The target is a 4Fe-4S Wbl-type domain-containing protein from Streptomyces, or possibly one domain of it: MTSEPPLDTLRLPSDALPLPSPEDVTDGQSRGASCVWCGHGPLSTDAVVDLGTRKNPLGGSWFPRACPHCVTARAHRALSAHASMCEQCVDEAARCETGSALQQLVRESRR

The starting design is a 66-residue minibinder: MKKKREKITEEERREFEKLLEEYRKKLREEFGLEDEEILEEIEEALREVFRKQGRLQFLRWLLENL

A model of the two together, with the target as the first chain:
């Protein structure tokens, strides 16, 4: 399936960064106008991470975006949580697709 | 002897806490993460990794690769 969003430098498996349910966010968050996690907006092109087009289980699509600060925090949390369940991340992190993607996201969110 | 996944030594626990403190400092100072709730969630996940696997390599790798 090819629903992965184009952050051209980030290739995340669809479940690498757990997102809120689209039914739990505002219209602005669903449209990508404000951060999907903290709700801060309007998001500028200079300070936004596009999390891609996603399917809404109730129908249609939604377009989560986030501020870099939230991406940093969530990437660190997701990486740690994934490692608690993934032996490959602990043994050979470079070979784990999910772990490597999250680590790269963390590094790129640093500035 | 079968020593894989053995009990965590006291020295390993001390080293884990030292590394965790270093990571917490990096999160605050280099990444600007000051939300205590999120920092505590990250810390608990890393403690769980350490408890389940008894290894320091993930946290060391994490610190070396930030």
């Amino acid at each position: 399936m090819t629903s992965e969003p184009p952050l051209d430098t980030l290739r995340l498996p669809s479940d690498a960064l757990p997102l809120p349910s689209p039914e739990d966010v505002t219209d602005g968050q669903s449209r990508g106008a404000s951060c999907v996690w903290c709700g801060h907006g309007p998001l500028s092109t200079d300070a936004v991470v596009d999390l891609g087009t996603r399917k809404n289980p109730l129908g249609g699509s939604w377009f989560p975006r986030a501020c870099p600060h939230c991406v940093t925090a969530r990437a660190h949390r997701a990486l740690s949580a994934h490692a608690s369940m993934c032996e490959q991340c602990v043994d050979e992190a470079a070979r784990c697709e999910t772990g490597s993607a999250l680590q790269q996201l963390v590094r790129e969110s640093r500035r | 002897m079968k020593k894989k996944r053995e009990k965590i030594t006291e020295e390993e626990r001390r080293e884990f806490e030292k590394l965790l403190e270093e990571y917490r400092k990096k999160l605050r100072e280099e990444f600007g993460l000051e939300d205590e709730e999120i920092l505590e969630e990250i810390e608990e996940a890393l403690r769980e990794v350490f408890r389940k696997q008894g290894r320091l390599q993930f946290l060391r790798w994490l610190l070396e690769n930030l």

The site is mostly helical and runs from the target's His69 to Arg111, so below, residues numbered 69 or higher are the target's and the rest are the binder's. The binder's first helix lies against His76 and Arg110, its second runs past Arg77 and Ser80 to Ser84, and its third reaches Ala93 and Gln103. All structures and outcomes here come from computation, with no affinity measured. Each mutant is made from and compared with the incumbent, the best design so far.

## Position 30

What does changing glutamate 30 to glutamine do? It is predicted to be harmless, and the starting design stays. Glu30, in the first helix, forms a salt bridge with the target's Arg110, while neutral Gln30 only grazes Arg110 and Arg111. The charge pair seems dispensable in this design.

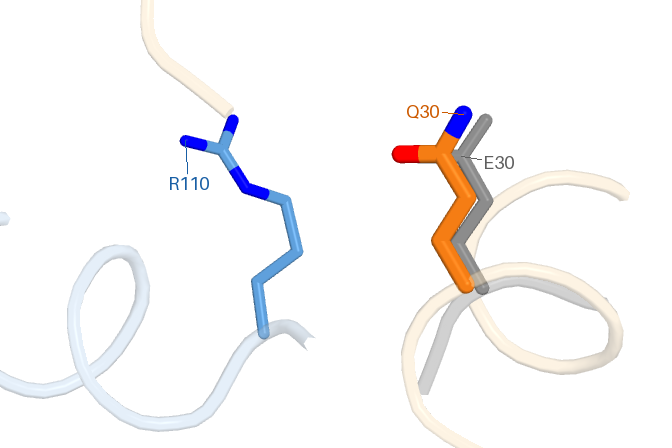
Glutamate 30 to glutamine beside Arg110, with the old side chain gray, the new one orange and the target blue. Each close-up shows one of several predicted models, with close polar atoms joined by dashes; the text counts only contacts that most of the models share.

## Position 61

How does tryptophan 61 to tyrosine fare? It ranks about level and is not kept. From the third helix, either ring rests on the target's Ala93 and Gln103, and tyrosine adds a hydrogen bond to Gln103. A smaller aromatic apparently serves as well.

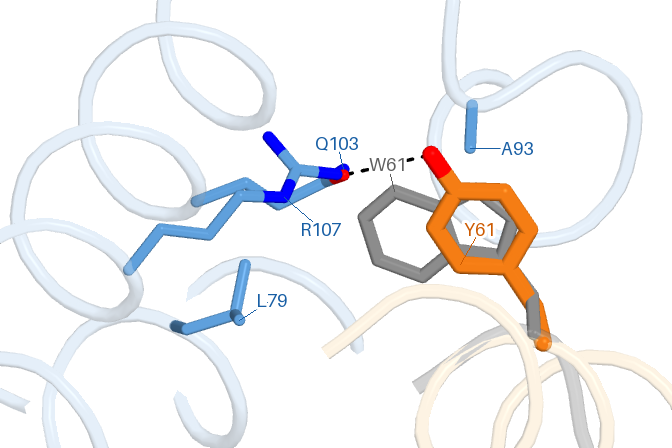
Tryptophan 61 to tyrosine, with Leu79, Ala93, Gln103 and Arg107.

## Position 57

And glutamine 57 to valine? Predicted binding is essentially unchanged, so the incumbent stands. Gln57, in the third helix, skims the target's Val90. Valine packs against it, but this hydrophobic pairing brings no evident gain.

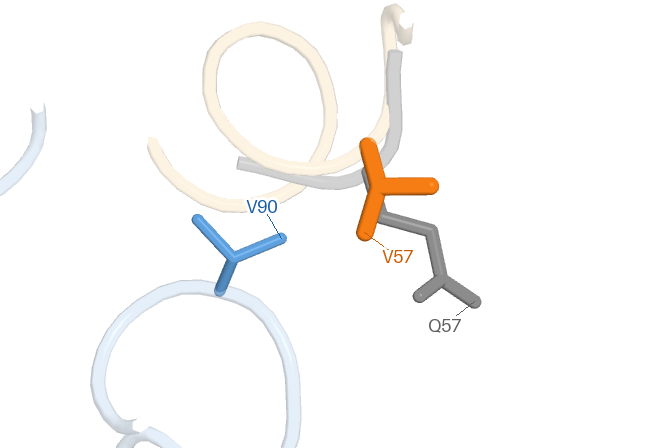
Glutamine 57 to valine, next to Val90.

## Positions 23 and 38

What follows from tyrosine 23 to leucine with isoleucine 38 to glutamate? The mutant ranks worse and is dropped. In the incumbent, Tyr23 of the first helix packs and hydrogen-bonds with the target's His76, and Ile38 of the second covers Ala73. The mutant cannot be placed reliably. Losing the tyrosine's hydroxyl or putting a charge beside a methyl group could each be responsible.

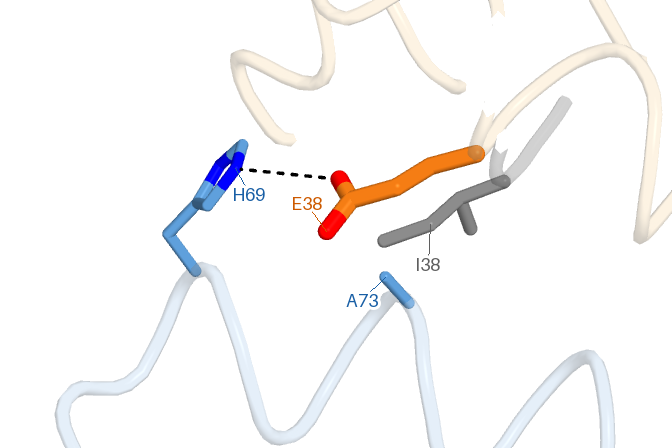
Isoleucine 38 to glutamate, near His69 and Ala73.

## Positions 23 and 46

What about tyrosine 23 to isoleucine with leucine 46 to methionine? This pair is predicted to diminish binding and is discarded. Leu46, in the second helix, originally lies on the target's Ser80, but the mutant's placement is too uncertain to reveal new contacts. Both this mutant and the previous one lack Tyr23, which implicates it without isolating it.

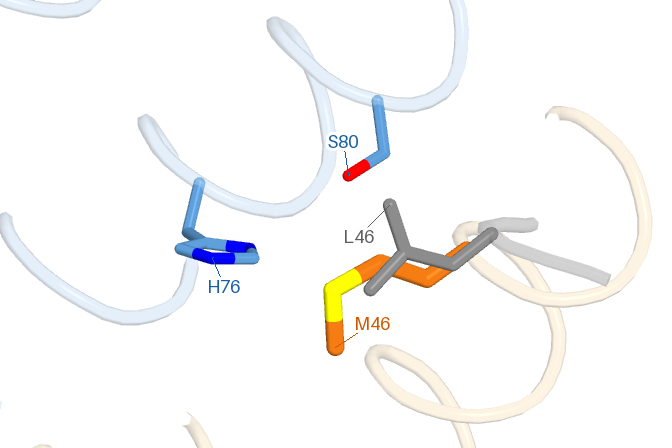
Leucine 46 to methionine, with His76 and Ser80.

## Position 45

What happens on changing alanine 45 to proline? The mutant is predicted to bind far better and becomes the incumbent. Ala45 touches the target's Ser80, and proline extends that contact to Ala81. The backbone of Ile42 also gains a hydrogen bond to Ser80. Proline cannot donate a backbone hydrogen bond and often bends helices, so it may reshape the second helix to suit this surface of small residues.

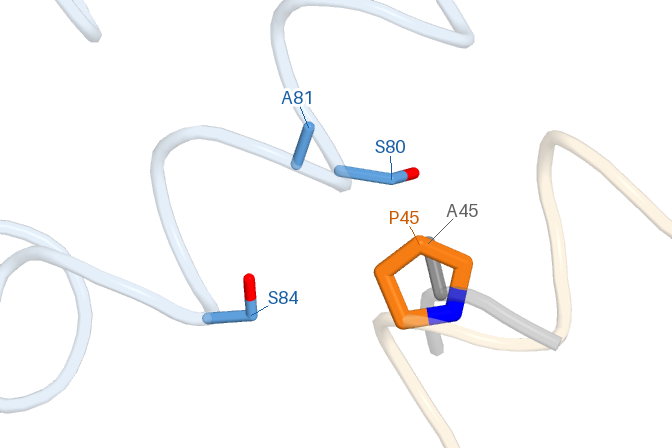
Alanine 45 to proline, facing Ser80, Ala81 and Ser84.

## Positions 45 and 53

How does proline 45 to alanine perform alongside glutamine 53 to histidine? It ranks far worse, and the incumbent stays. His53, late in the second helix, hydrogen-bonds to the target's Ala83 backbone and packs on Glu87 and Val90, which glutamine hardly reaches. However, Ala45 gives up Ala81, and the bond from Ile42 to Ser80 disappears. Losing proline is the likelier cause, though histidine's effect is not separated.

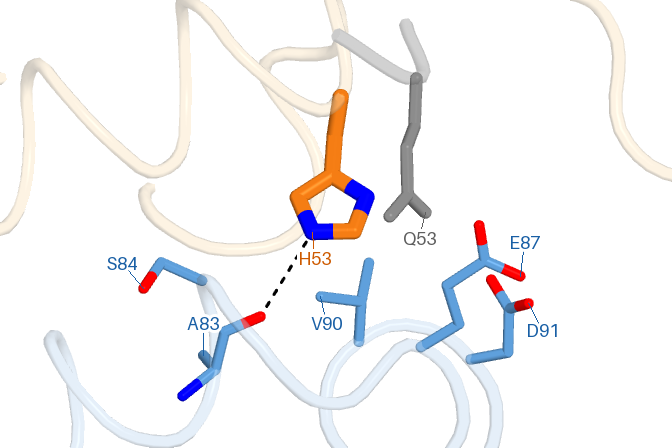
Glutamine 53 to histidine, among Ala83, Ser84, Glu87, Val90 and Asp91.

## Positions 46 and 53

What comes of leucine 46 to valine with glutamine 53 to tyrosine? The pair is predicted to boost binding, and both replacements join Pro45 in the new incumbent. Val46 draws back from the target's Ser80, which Phe58 now contacts. Tyr53 exceeds glutamine's faint contacts, lying across Ser84, Glu87 and Val90 and hydrogen-bonding to the Ser84 backbone. A ring with a hydroxyl plausibly suits this partly polar patch, but either replacement could supply the gain.

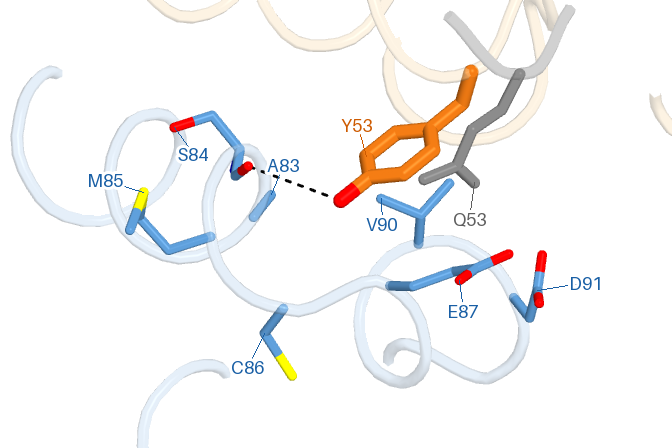
Glutamine 53 to tyrosine, with the stretch from Ala83 to Glu87, plus Val90 and Asp91.

## Position 45 again

Where does proline 45 to valine lead? It is predicted to be very harmful and is rejected. Valine touches the target's Ser80 and Ala81 just as proline does, so the contacts do not explain the drop. Proline's effect on the backbone may be what matters.

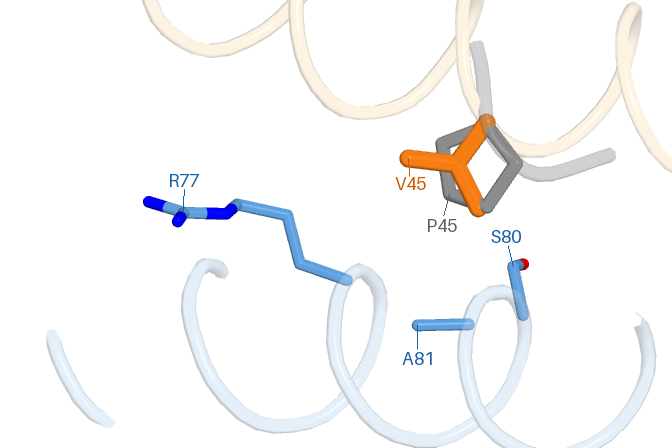
Proline 45 to valine, beside Arg77, Ser80 and Ala81.

## Position 62

What is the effect of leucine 62 to alanine? This mutant ranks worse and is set aside. Leu62, in the third helix, only brushes the target's Leu79 and Ser80, and alanine makes no lasting contact. Yet Tyr23 also loses its packing and hydrogen bond with His76, suggesting that leucine supports the binder's own arrangement.

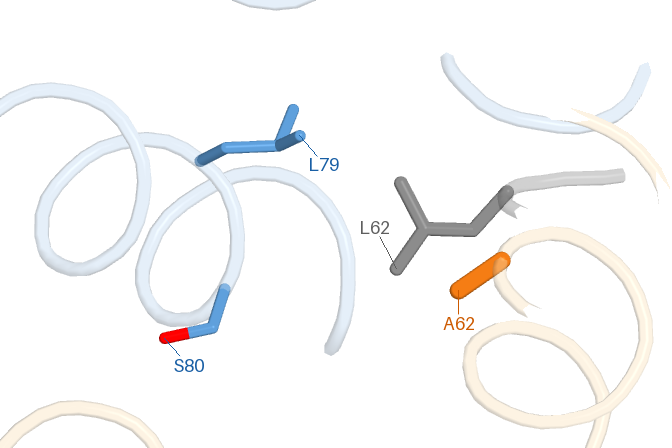
Leucine 62 to alanine, near Leu79 and Ser80.

## Position 61 again

How about tryptophan 61 to methionine? Predicted binding falls sharply, so tryptophan stays. Its ring rests on the target's Ala93 and Gln103, whereas methionine just skims Leu79 and Gln103. Farther away, Leu27 leaves His76 and Glu30 loses Arg110 and Arg111. Since tyrosine is tolerated in the starting design, a flat ring may be what steadies this pose.

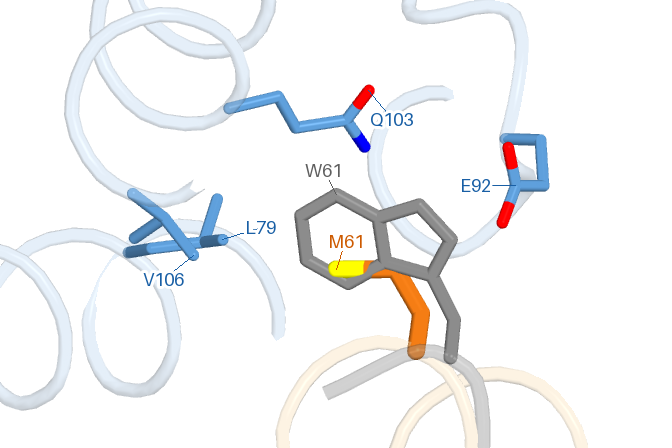
Tryptophan 61 to methionine, with the old binder laid onto the new pose near Leu79, Glu92, Gln103 and Val106.

## Position 31

What does phenylalanine 31 to methionine do? The mutant is predicted to bind far worse and is not kept. Phe31, in the first helix, nestles among the target's Thr72, His76, Val106, Ser109 and Arg110. Methionine gains a backbone hydrogen bond to His69 but lets go of Val106 and Ser109. A flexible chain seems to fill this space less well than the ring.

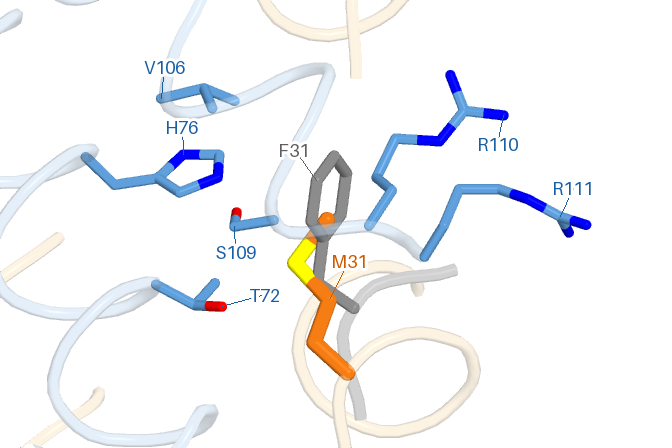
Phenylalanine 31 to methionine, amid Thr72, His76, Val106, Ser109, Arg110 and Arg111.

## Positions 31 and 52

And phenylalanine 31 to histidine with lysine 52 to arginine? Together they rank worse, leaving the incumbent in place. Arg52, in the second helix, keeps lysine's hydrogen bond to the target's Ser84 backbone. His31, smaller and more polar than phenylalanine, loses Val106 and Ser109. That makes it the likelier cause, though it is not tested alone.

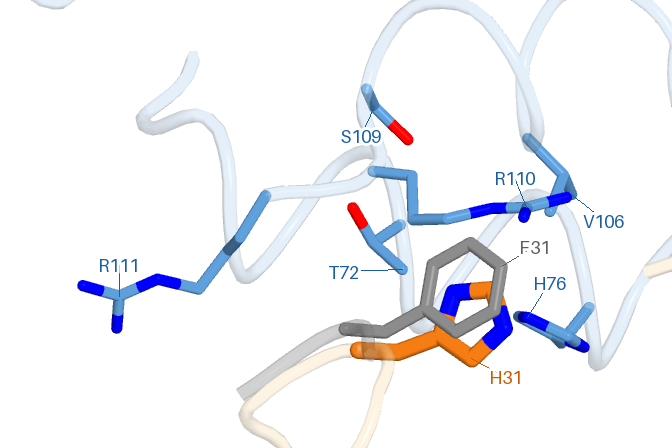
Phenylalanine 31 to histidine, with Thr72, His76, Val106 and Ser109 to Arg111.

## Positions 45 and 53 again

How do proline 45 to glycine and tyrosine 53 to glutamate fare together? They are predicted to diminish binding, and neither is kept. Glycine loses the target's Ala81 and scarcely meets Ser80. Glu53 gives up tyrosine's packing and hydrogen bond and brings a negative charge close to Glu87, while Arg55 loses its salt bridge with Asp91. A looser helix and charge repulsion could both contribute.

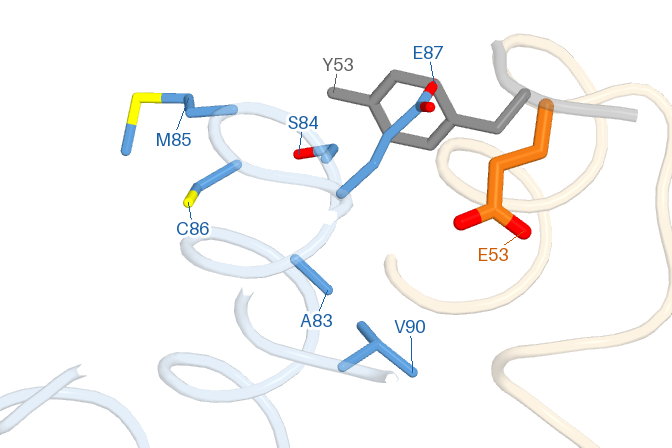
Tyrosine 53 to glutamate, beside Ala83 to Glu87 and Val90.

## Position 31 again

What happens with phenylalanine 31 to valine? It ranks worse and is passed over. Valine reaches only the target's His69 and Thr72, leaving His76, Val106, Ser109 and Arg110, and neighboring Glu30 loses its salt bridge. Valine is probably too short to span the space, although length cannot explain why methionine does worse still.

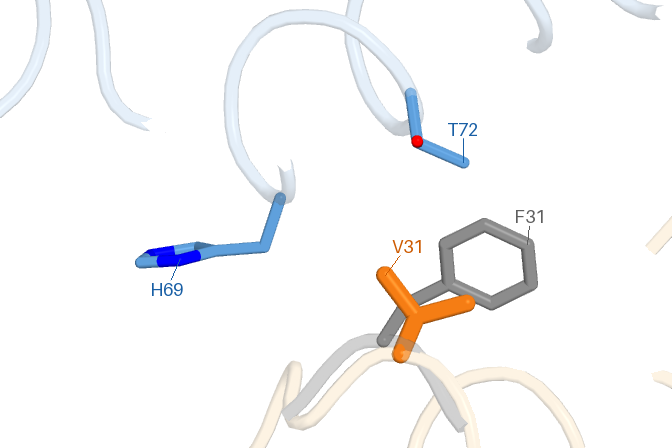
Phenylalanine 31 to valine, with the old binder laid onto the new pose by His69 and Thr72.

## Position 48

What does glutamate 48 to arginine change? The replacement is predicted to be harmless but brings no gain, so it is not adopted. Both side chains lie on the target's Ser84 from the second helix, and arginine adds a hydrogen bond. With an uncharged partner, either charge appears acceptable.

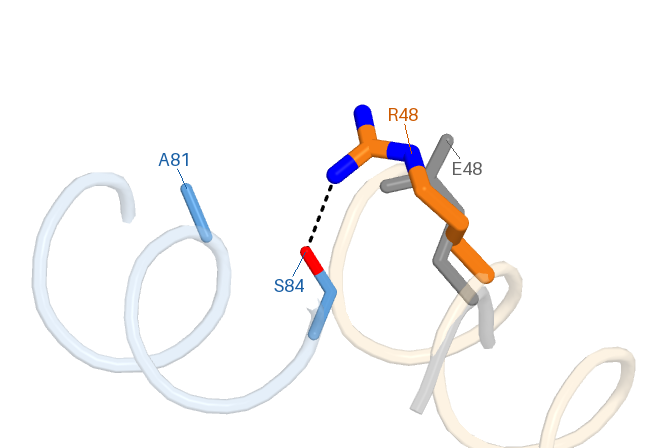
Glutamate 48 to arginine, next to Ala81 and Ser84.

## Positions 31 and 41

What about phenylalanine 31 to leucine with glutamate 41 to glutamine? This mutant ranks far worse and is discarded. Like methionine, Leu31 hydrogen-bonds through its backbone to the target's His69 but misses Val106 and Ser109. In the second helix, Gln41 trades a salt bridge with Arg77 for a hydrogen bond and packing. The result fits a need for phenylalanine, though the lost charge may share the blame.

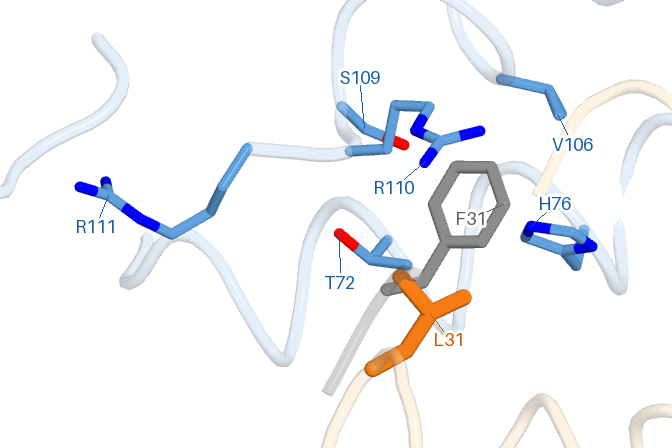
Phenylalanine 31 to leucine, among Thr72, His76, Val106, Ser109, Arg110 and Arg111.

## Position 30 again

How does glutamate 30 to glutamine fare in the present incumbent? Here it is predicted to be harmful, so glutamate stays. Gln30 keeps the backbone hydrogen bond with the target's Arg111 but loses the salt bridge with Arg110. The same replacement is neutral in the starting design, which suggests that a contact's value depends on the surrounding interface.

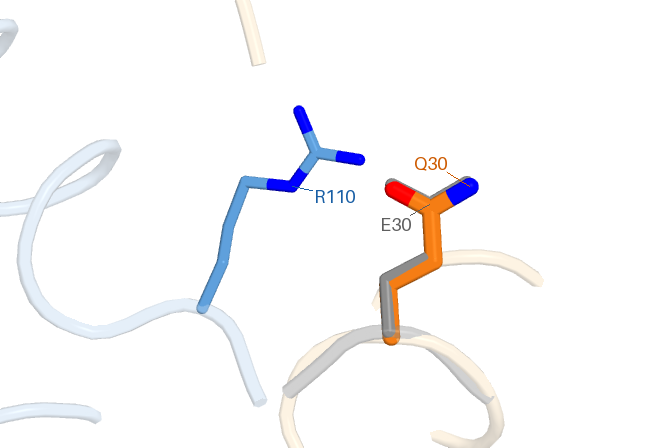
Glutamate 30 to glutamine, facing Arg110.

## The overall best

The best design carries alanine 45 to proline, leucine 46 to valine and glutamine 53 to tyrosine. It has a confidently predicted interface and ranks far better than the start: MKKKREKITEEERREFEKLLEEYRKKLREEFGLEDEEILEEIEEPVREVFRKYGRLQFLRWLLENL

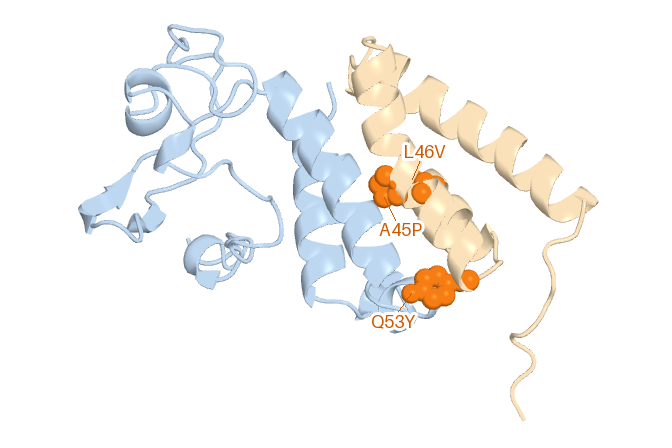
The final complex, with the target pale blue, the binder pale orange and the side chains that differ from the start as orange spheres.

## What does this target want from a binder?

The predictions favor proline at binder position 45, against the target's Ser80 and Ala81, and phenylalanine at 31, reaching from Thr72 and His76 across to Val106, Ser109 and Arg110. They also favor an aromatic ring at 61, over Ala93 and Gln103. Tyr53, on Ser84, Glu87 and Val90, is favored in combination with Val46. Tyr23 on His76 looks worth keeping, although it is only ever replaced as part of a pair.

Charges in the best model complement the target's: Glu30 meets Arg110, Glu41 meets Arg77 and Arg55 meets Asp91. Only the first is tested alone, and it matters in the improved design. Position 48 accepts either charge.

The predictions argue against alanine or valine at 45, smaller or non-aromatic side chains at 31, methionine at 61 and trimming Leu62 to alanine. Less firmly, they discourage a negative charge at 53, close to the target's Glu87.